The target is a putative hydrolase of the HAD superfamily from Actinomycetes.

Target sequence: MLALFDLDNTLVDRSAAMRRWAQMLARHEGLPESAVEAIVDADGEGEMPRREFLAVVQALPGVRMSLKELQDWYMANYASCYLPDANSIQALTLLRDARWRIGVVTNGSKARTVEKLARVGLEPLIDALCVAEEFGIRKPDRRIFVEIARRCGVALDGWMIGDAPVEDICGAVRAGLRTAWVRRGRRWNEHLCRPDLEVDSVLEAAIAIVRPARAAPDRHRLQ

Starting binder sequence: SLKITPEQLKLFQAFIEAAASGKSLVAVMTGNDNLDILDDDENADDTNEDRAESLQKLLDRLLQ

Predicted starting complex, target first:
């Protein structure tokens, strides 16, 4: 069976990592704590391209680094802000022990994905990685789900676990996968396809996946 | 708290206008777009309006 995972805000807490990066920058530049929220707002949960994000951050009151220095500082420090997540380690360990194949599929960059997986200790727990930047096809296109299944060496049959309603959940539904949505304190948009599960952690999803609803306890005799 | 100057206010307003128009924010700051390319994070639906809204939220915070 195949278990596919998104990376950011699913297996790693990108939102917390960005806040840690903002706190690190504020300390480095001697900025007040209110700068942390300004930096998080500028990031927009990754919606702003990184060059533009850093230009906006450089323009904040009190930032002394040049844009080039800030870019170099960002590249030197962003990965250290990603911390191991016990829920993610336990979820992947549980699925591996149950002999599931584990793929990571992301619309992010190859270099940063590899670095994040190594930093948080997940690299040895996955069977394959497919990154849109490298493959040239992005979620929710069915072809990226087909490719990660191929890299895992199994049929496209199983589960997709992710936080993005359209890219992860609706993309995976259209690819014929069952789906677990990591809600992160949000409500599902009823105008979209429905996930099979709504969960607060990847561990909750993994437990449900390996313990599907049981048949009635009283078994009848086969004829 | 962060305090912005009138010059910084004009800069952030120019950022918002550039974002809404699909123009480079780096070019607004530097007059050119000649910096090292950074890989973007995982794709979100990032429109001109979304960028402008994020910048307006930031500016509102700076003016508090």
């Amino acid at each position: 069976m195949l278990a596919l995972f998104d990376l950011d805000n699913t297996l790693v807490d990108r939102s917390a990592a960005m806040r840690r990066w903002a706190q690190m920058l504020a300390r480095h530049e001697g900025l007040p704590e209110s700068a942390v929220e300004a930096i998080v707002d500028a990031d927009g949960e990754g919606e702003m391209p990184r060059r533009e994000f850093l230009a906006v951050v450089q323009a904040l009151p009190g930032v002394r680094m040049s844009l080039k220095e800030l870019q170099d500082w960002y590249m030197a420090n962003y990965a250290s802000c990603y911390l191991p997540d016990a829920n993610s380690i336990q979820a992947l360990t549980l699925l591996r022990d149950a002999r599931w194949r584990i793929g990571v599929v992301t619309n992010g960059s190859k270099a940063r994905t590899v670095e994040k997986l190594a930093r948080v200790g997940l690299e040895p727990l996955i069977d394959a990685l497919c990154v849109a930047e490298e493959f040239g096809i992005r979620k929710p296109d069915r072809r990226i789900f087909v490719e990660i299944a191929r890299r895992c060496g199994v049929a496209l049959d199983g589960w997709m676990i992710g936080d993005a309603p359209v890219e992860d959940i609706c993309g995976a539904v259209r690819a014929g996968l069952r789906t677990a949505w990591v809600r992160r304190g949000r409500r599902w948009n009823e105008h979209l396809c429905r996930p099979d599960l709504e969960v607060d952690s990847v561990l909750e999803a993994a437990i449900a996946i390996v313990r599907p609803a049981r048949a009635a306890p009283d078994r009848h005799r086969l004829q | 708290s962060l305090k912005i100057t009138p010059e910084q206010l004009k800069l952030f307003q120019a950022f918002i206008e550039a974002a809404a128009s699909g123009k480079s924010l780096v070019a607004v700051m530097t007059g050119n777009d000649n910096l090292d390319i950074l890989d973007d994070d995982e794709n979100a639906d990032d429109t001109n309006e979304d960028r402008a809204e994020s910048l307006q939220k930031l500016l509102d915070r700076l003016l508090q």

All structures and changes in binding described here are computed predictions, not measurements.

## Step 1: L58E

L58E is predicted to reduce affinity sharply compared with the starting design. L58, in the binder's third helix, rests against target A38 and L60, while the glutamate variant cannot be placed reliably on the target. Burying a charge among these nonpolar side chains is the likely cost. The start remains the working design.

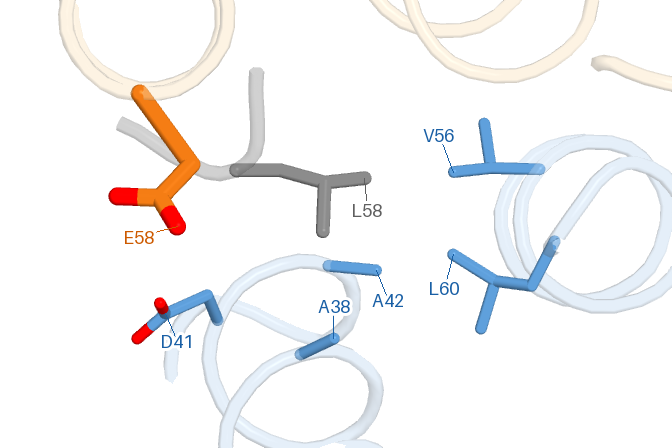
L58E laid onto the earlier pose, with the old side chain gray, the new one orange and target residues, including A38 and L60, blue. The close-ups each come from a single predicted structure, whose polar contacts are dashed; the description keeps to bonds found in a majority of the models.

## Step 2: S54I

The S54I variant is expected to bind far more tightly than the working design. Serine at this third-helix position only grazes the target, whereas isoleucine fits against target A42, G44, E47 and M48. The larger nonpolar side chain probably fills space that serine leaves empty, outweighing the loss of binder D33's salt bridge to target R51. S54I is kept.

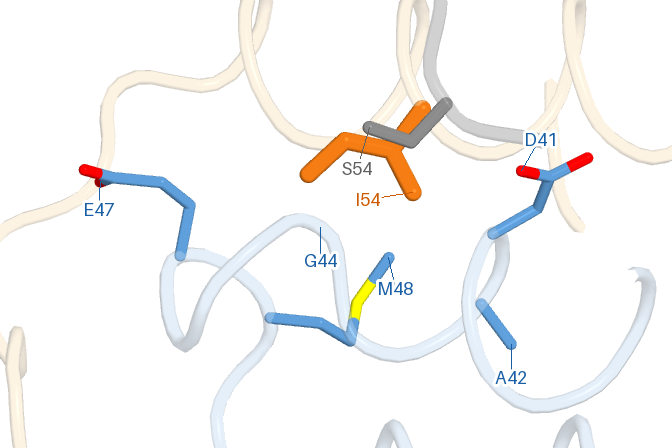
S54I beside target A42, G44, E47 and M48.

## Step 3: L58V

L58V makes no appreciable difference to modelled complex formation. Valine gives up leucine's contact with target A38 but still meets target D41 and A42. Together with step 1, this suggests that nonpolar character matters more here than length. The working design keeps leucine.

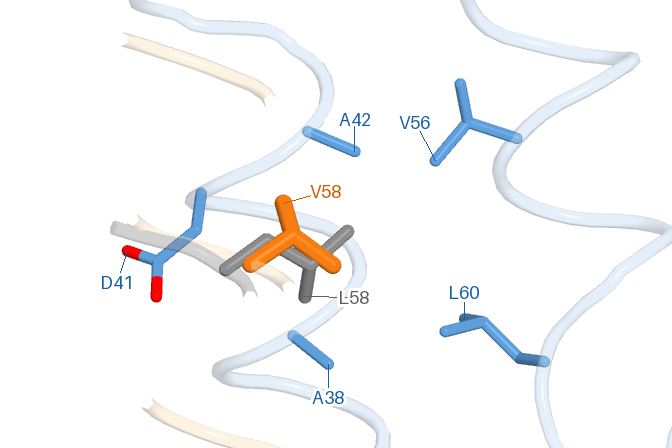
L58V with target A38, D41, A42, V56 and L60.

## Step 4: L25P and L55E

Predicted binding decreases steeply with L25P and L55E. Binder L25, in the second helix, touches target E52 and hydrogen-bonds to it through the backbone, while binder L55, in the third, lies against target M48 and V56. The variant has no dependable bound structure. Proline may distort the helix, and glutamate may suit the nonpolar patch poorly, but their effects cannot be separated. Both are dropped.

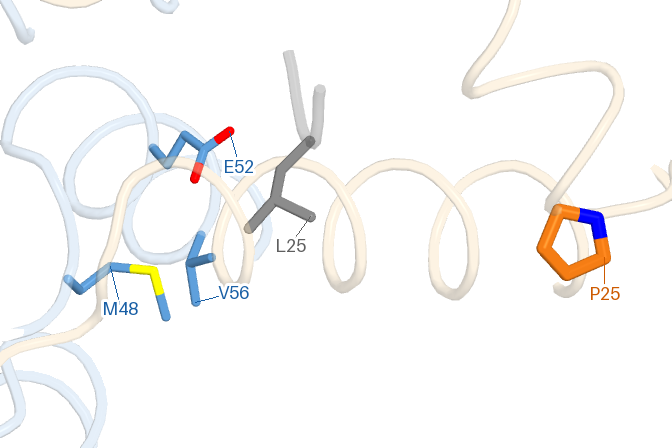
L25P overlaid on the earlier pose, with target M48, E52 and V56.

## Step 5: D36H

Between the working design and the D36H variant, the predicted better binder is the working design, by a wide margin. D36, in the binder's long loop, forms a salt bridge with target K68. With histidine, the binder's placement becomes uncertain, plausibly because a bulkier, mostly neutral ring cannot replace that charge pairing. Aspartate stays.

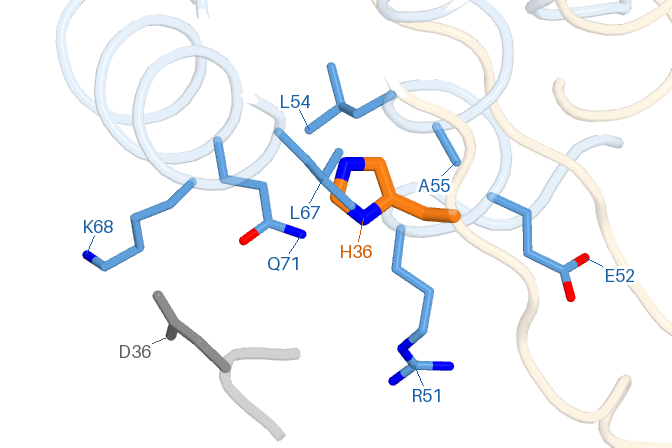
D36H overlaid on the earlier pose, with target R51, L67, K68 and Q71.

## Step 6: S24K and L55V

Much weaker binding is computed for S24K with L55V. Binder S24, just before the second helix, only brushes target E52, and binder L55 contacts target M48 and V56. No reliable complex emerges, so the contacts cannot show which change is responsible. Neither is carried forward.

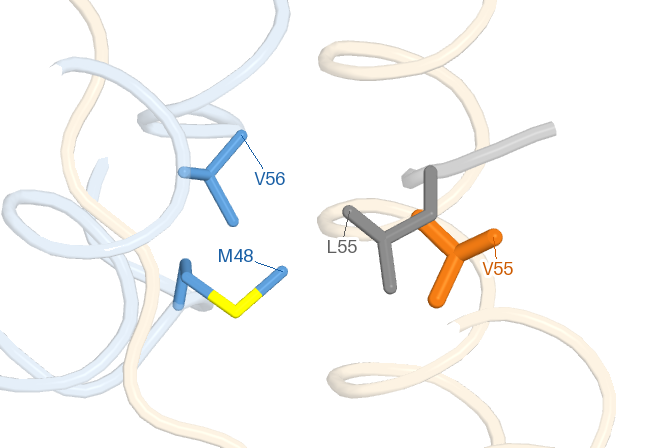
L55V overlaid on the earlier pose, with target M48 and V56.

## Step 7: L25R and E42N

Together, L25R and E42N are predicted to reduce affinity greatly. Binder R25 still touches target E52 but lacks the backbone hydrogen bond. In the long loop, binder E42 forms a salt bridge with target R14, whereas asparagine makes only glancing contacts. The binder also shifts on the target. Either lost interaction could contribute, and both changes are dropped.

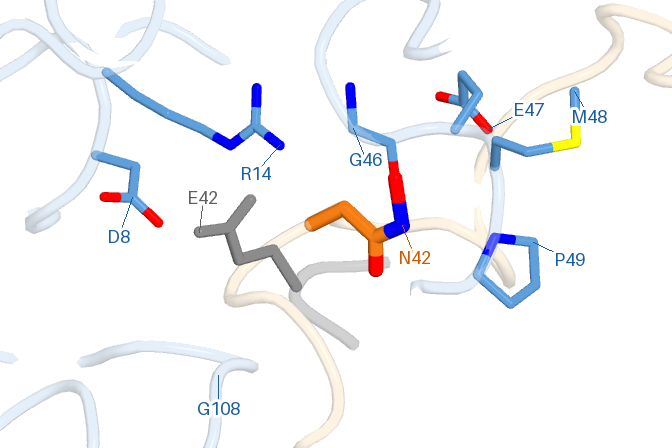
E42N with target D8, R14, G46 and E47.

## Step 8: S24Y

The S24Y variant is expected to bind far less tightly than the working design. Serine's faint contact with target E52 does not explain this, and the variant's bound position is uncertain. Since lysine here also accompanies a large loss, the binder may need a small residue leading into its second helix. Serine stays.

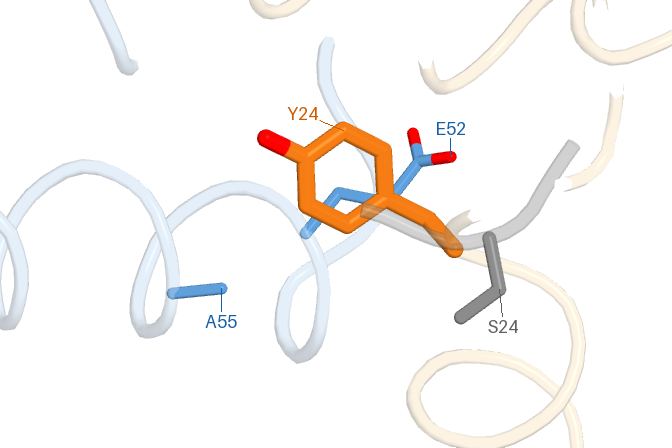
S24Y with target E52 and A55.

## Step 9: D46A and D50R

D46A and D50R bring a gain in modelled complex formation. Binder D46, in the long loop, and D50, in the third helix, both put negative charge near target E47. Alanine keeps the contact without the charge, and arginine forms a salt bridge with E47. Binder D33 also regains its salt bridge to target R51. Trading repulsion for attraction is the likely benefit, though neither change can be credited alone. Both join the working design.

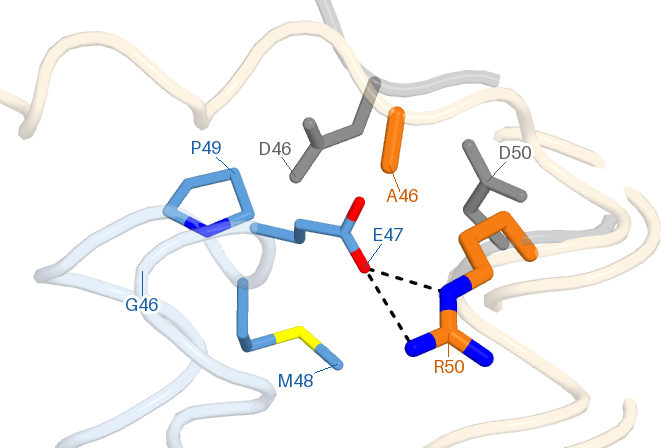
D46A and D50R with target G46, E47, M48 and P49.

## Step 10: F15V and D40E

Predicted binding decreases with F15V and D40E. F15, in the binder's first helix, covers target V56 and A59, while valine makes no lasting contact. At binder loop position 40, glutamate preserves aspartate's contact with target P49 and its hydrogen bond to the backbone of target R50. Binder Q8 and F12 also lose contacts. This points toward the missing aromatic ring, although the pair does not isolate it. Neither change is kept.

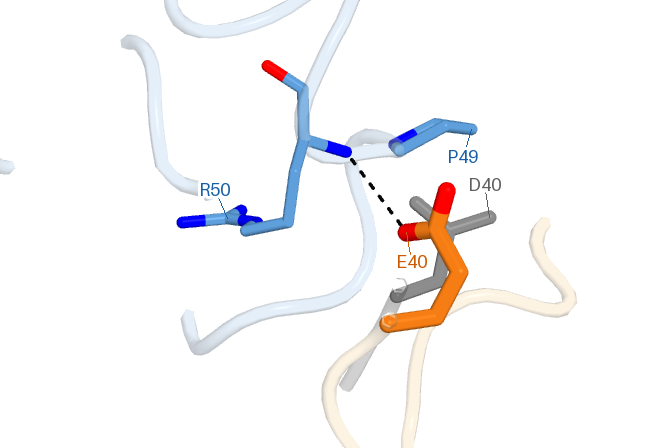
D40E with target P49 and R50.

## Step 11: D41V

Between the working design and the D41V variant, neither is predicted to be the better binder. The binder's loop residue D41 forms salt bridges with target R14, R50 and R112, but also sits near the acidic target D8 and D43. Valine simply touches target P49. Relief of repulsion, along with new contacts from binder I37 and L38, may offset the lost bridges. Aspartate stays.

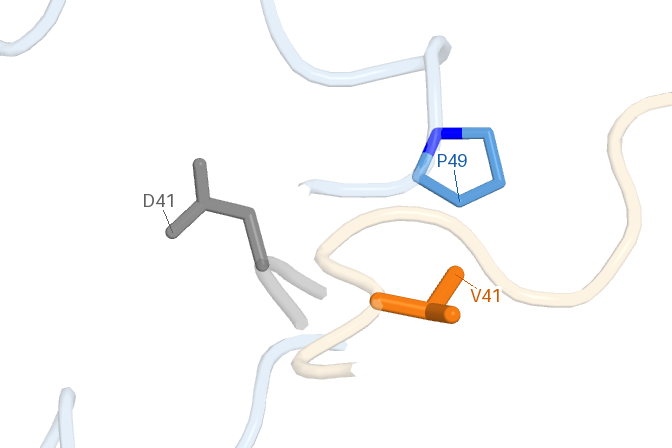
D41V with target P49, the old binder overlaid on the new pose.

## Step 12: L55V and L58V

Tighter binding is computed for L55V with L58V. Binder V55 draws back from target M48 and V56, while binder V58 trades target A38 for V56. The first helix gains contacts: binder L11, F12 and F15 now reach target A59, V56 and A55, respectively.

The shorter side chains may let the helices settle differently over this nonpolar surface. L58V alone is neutral in step 3, on an earlier design, so the gain may depend on L55V or on the combination. The result also casts suspicion on S24K in step 6. Both valines are kept.

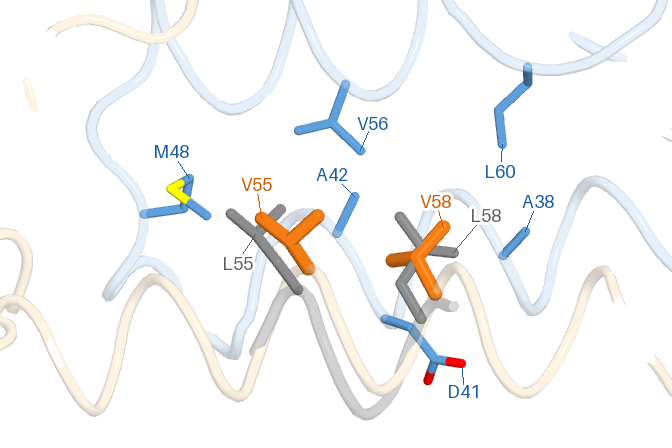
L55V and L58V with target A38, D41, A42, M48 and V56.

## Step 13: R61K

R61K is predicted to be neutral for affinity. Like arginine, lysine at this third-helix position lies along target E37 and A38 and forms a salt bridge with target D41. Either long, positive side chain appears to serve. The working design keeps arginine.

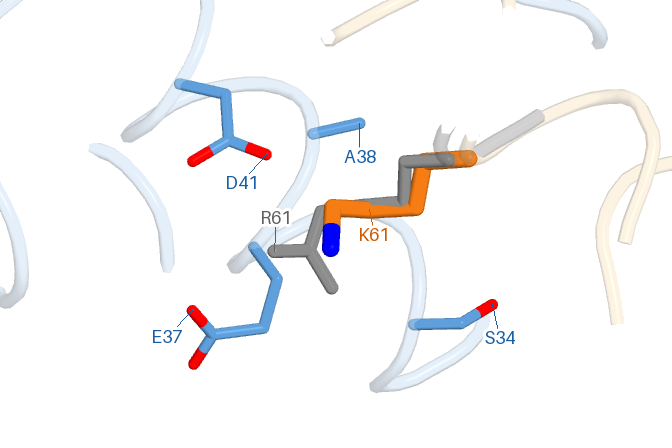
R61K with target S34, E37, A38 and D41.

## Step 14: L25R and D36T

The variant with L25R and D36T is expected to bind far less tightly than the working design. Binder L25 engages target E52, and binder D36 pairs with target K68 while making backbone hydrogen bonds to target R51 and Q71. Neither replacement holds a steady contact. Both positions also figure in earlier large losses, so either could be responsible. The changes are dropped.

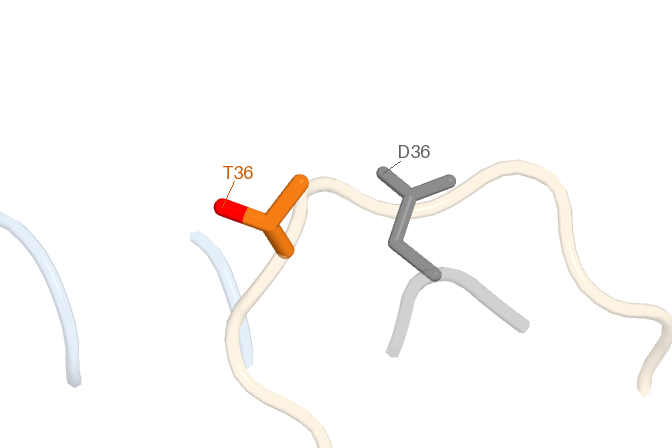
D36T with the old binder overlaid on the new pose and no target residue near enough to draw.

## Step 15: M29E

M29E leaves modelled complex formation about the same. M29, in the binder's second helix, contacts target A55, Q58, A59 and L67, and glutamate retains only A55 and Q58. The site may be open enough for the charged tip to stay in water. Methionine stays.

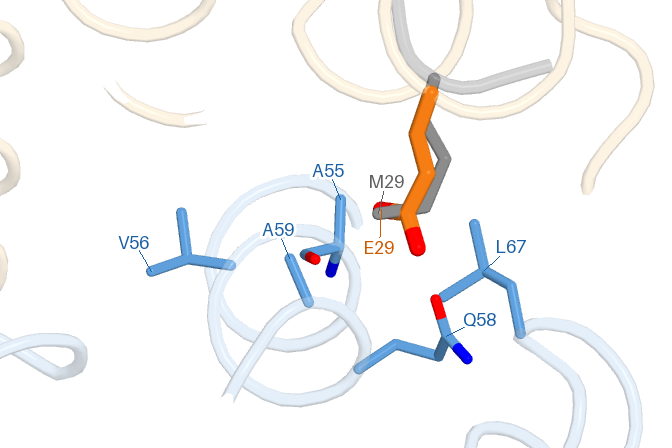
M29E with target A55, Q58, A59 and L67.

## The resulting design

The best design overall carries D46A, D50R, S54I, L55V and L58V, and is predicted to bind far better than the start.

Final binder sequence: SLKITPEQLKLFQAFIEAAASGKSLVAVMTGNDNLDILDDDENADATNERRAEIVQKVLDRLLQ

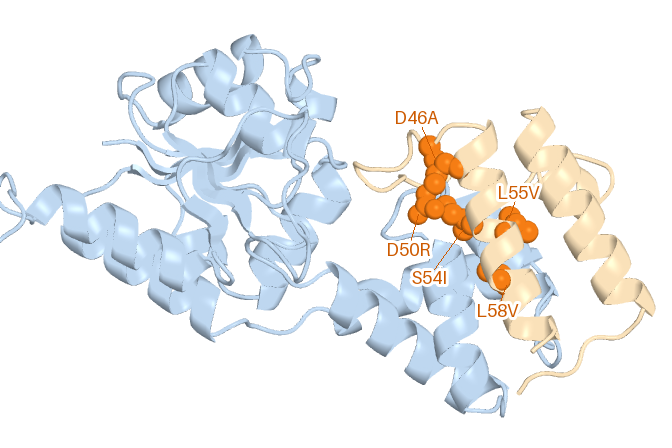
The whole final complex, with the target pale blue, the binder pale orange and side chains that differ from the start as orange spheres.

## What the target wants

The predictions favor nonpolar side chains over target A42, M48, A55, V56 and A59. On the binder, that means isoleucine at 54, valines together at 55 and 58, and the first-helix rings of F12 and F15. Larger is not always better, since position 54 gains from added bulk while 55 and 58 do better trimmed as a pair.

Around this patch, they favor complementary charge: binder D36 against target K68, arginine or lysine at binder 61 against target D41, and binder A46 with R50 beside target E47. Binder positions 29 and 41 tolerate the replacements tried, despite losing contacts.

The predictions argue against glutamate at binder 58, acidic residues near target E47, bulk at binder 24 and replacing binder D36. They also favor keeping binder F15, L25 and E42 and avoiding glutamate at 55, though that evidence comes only from paired changes.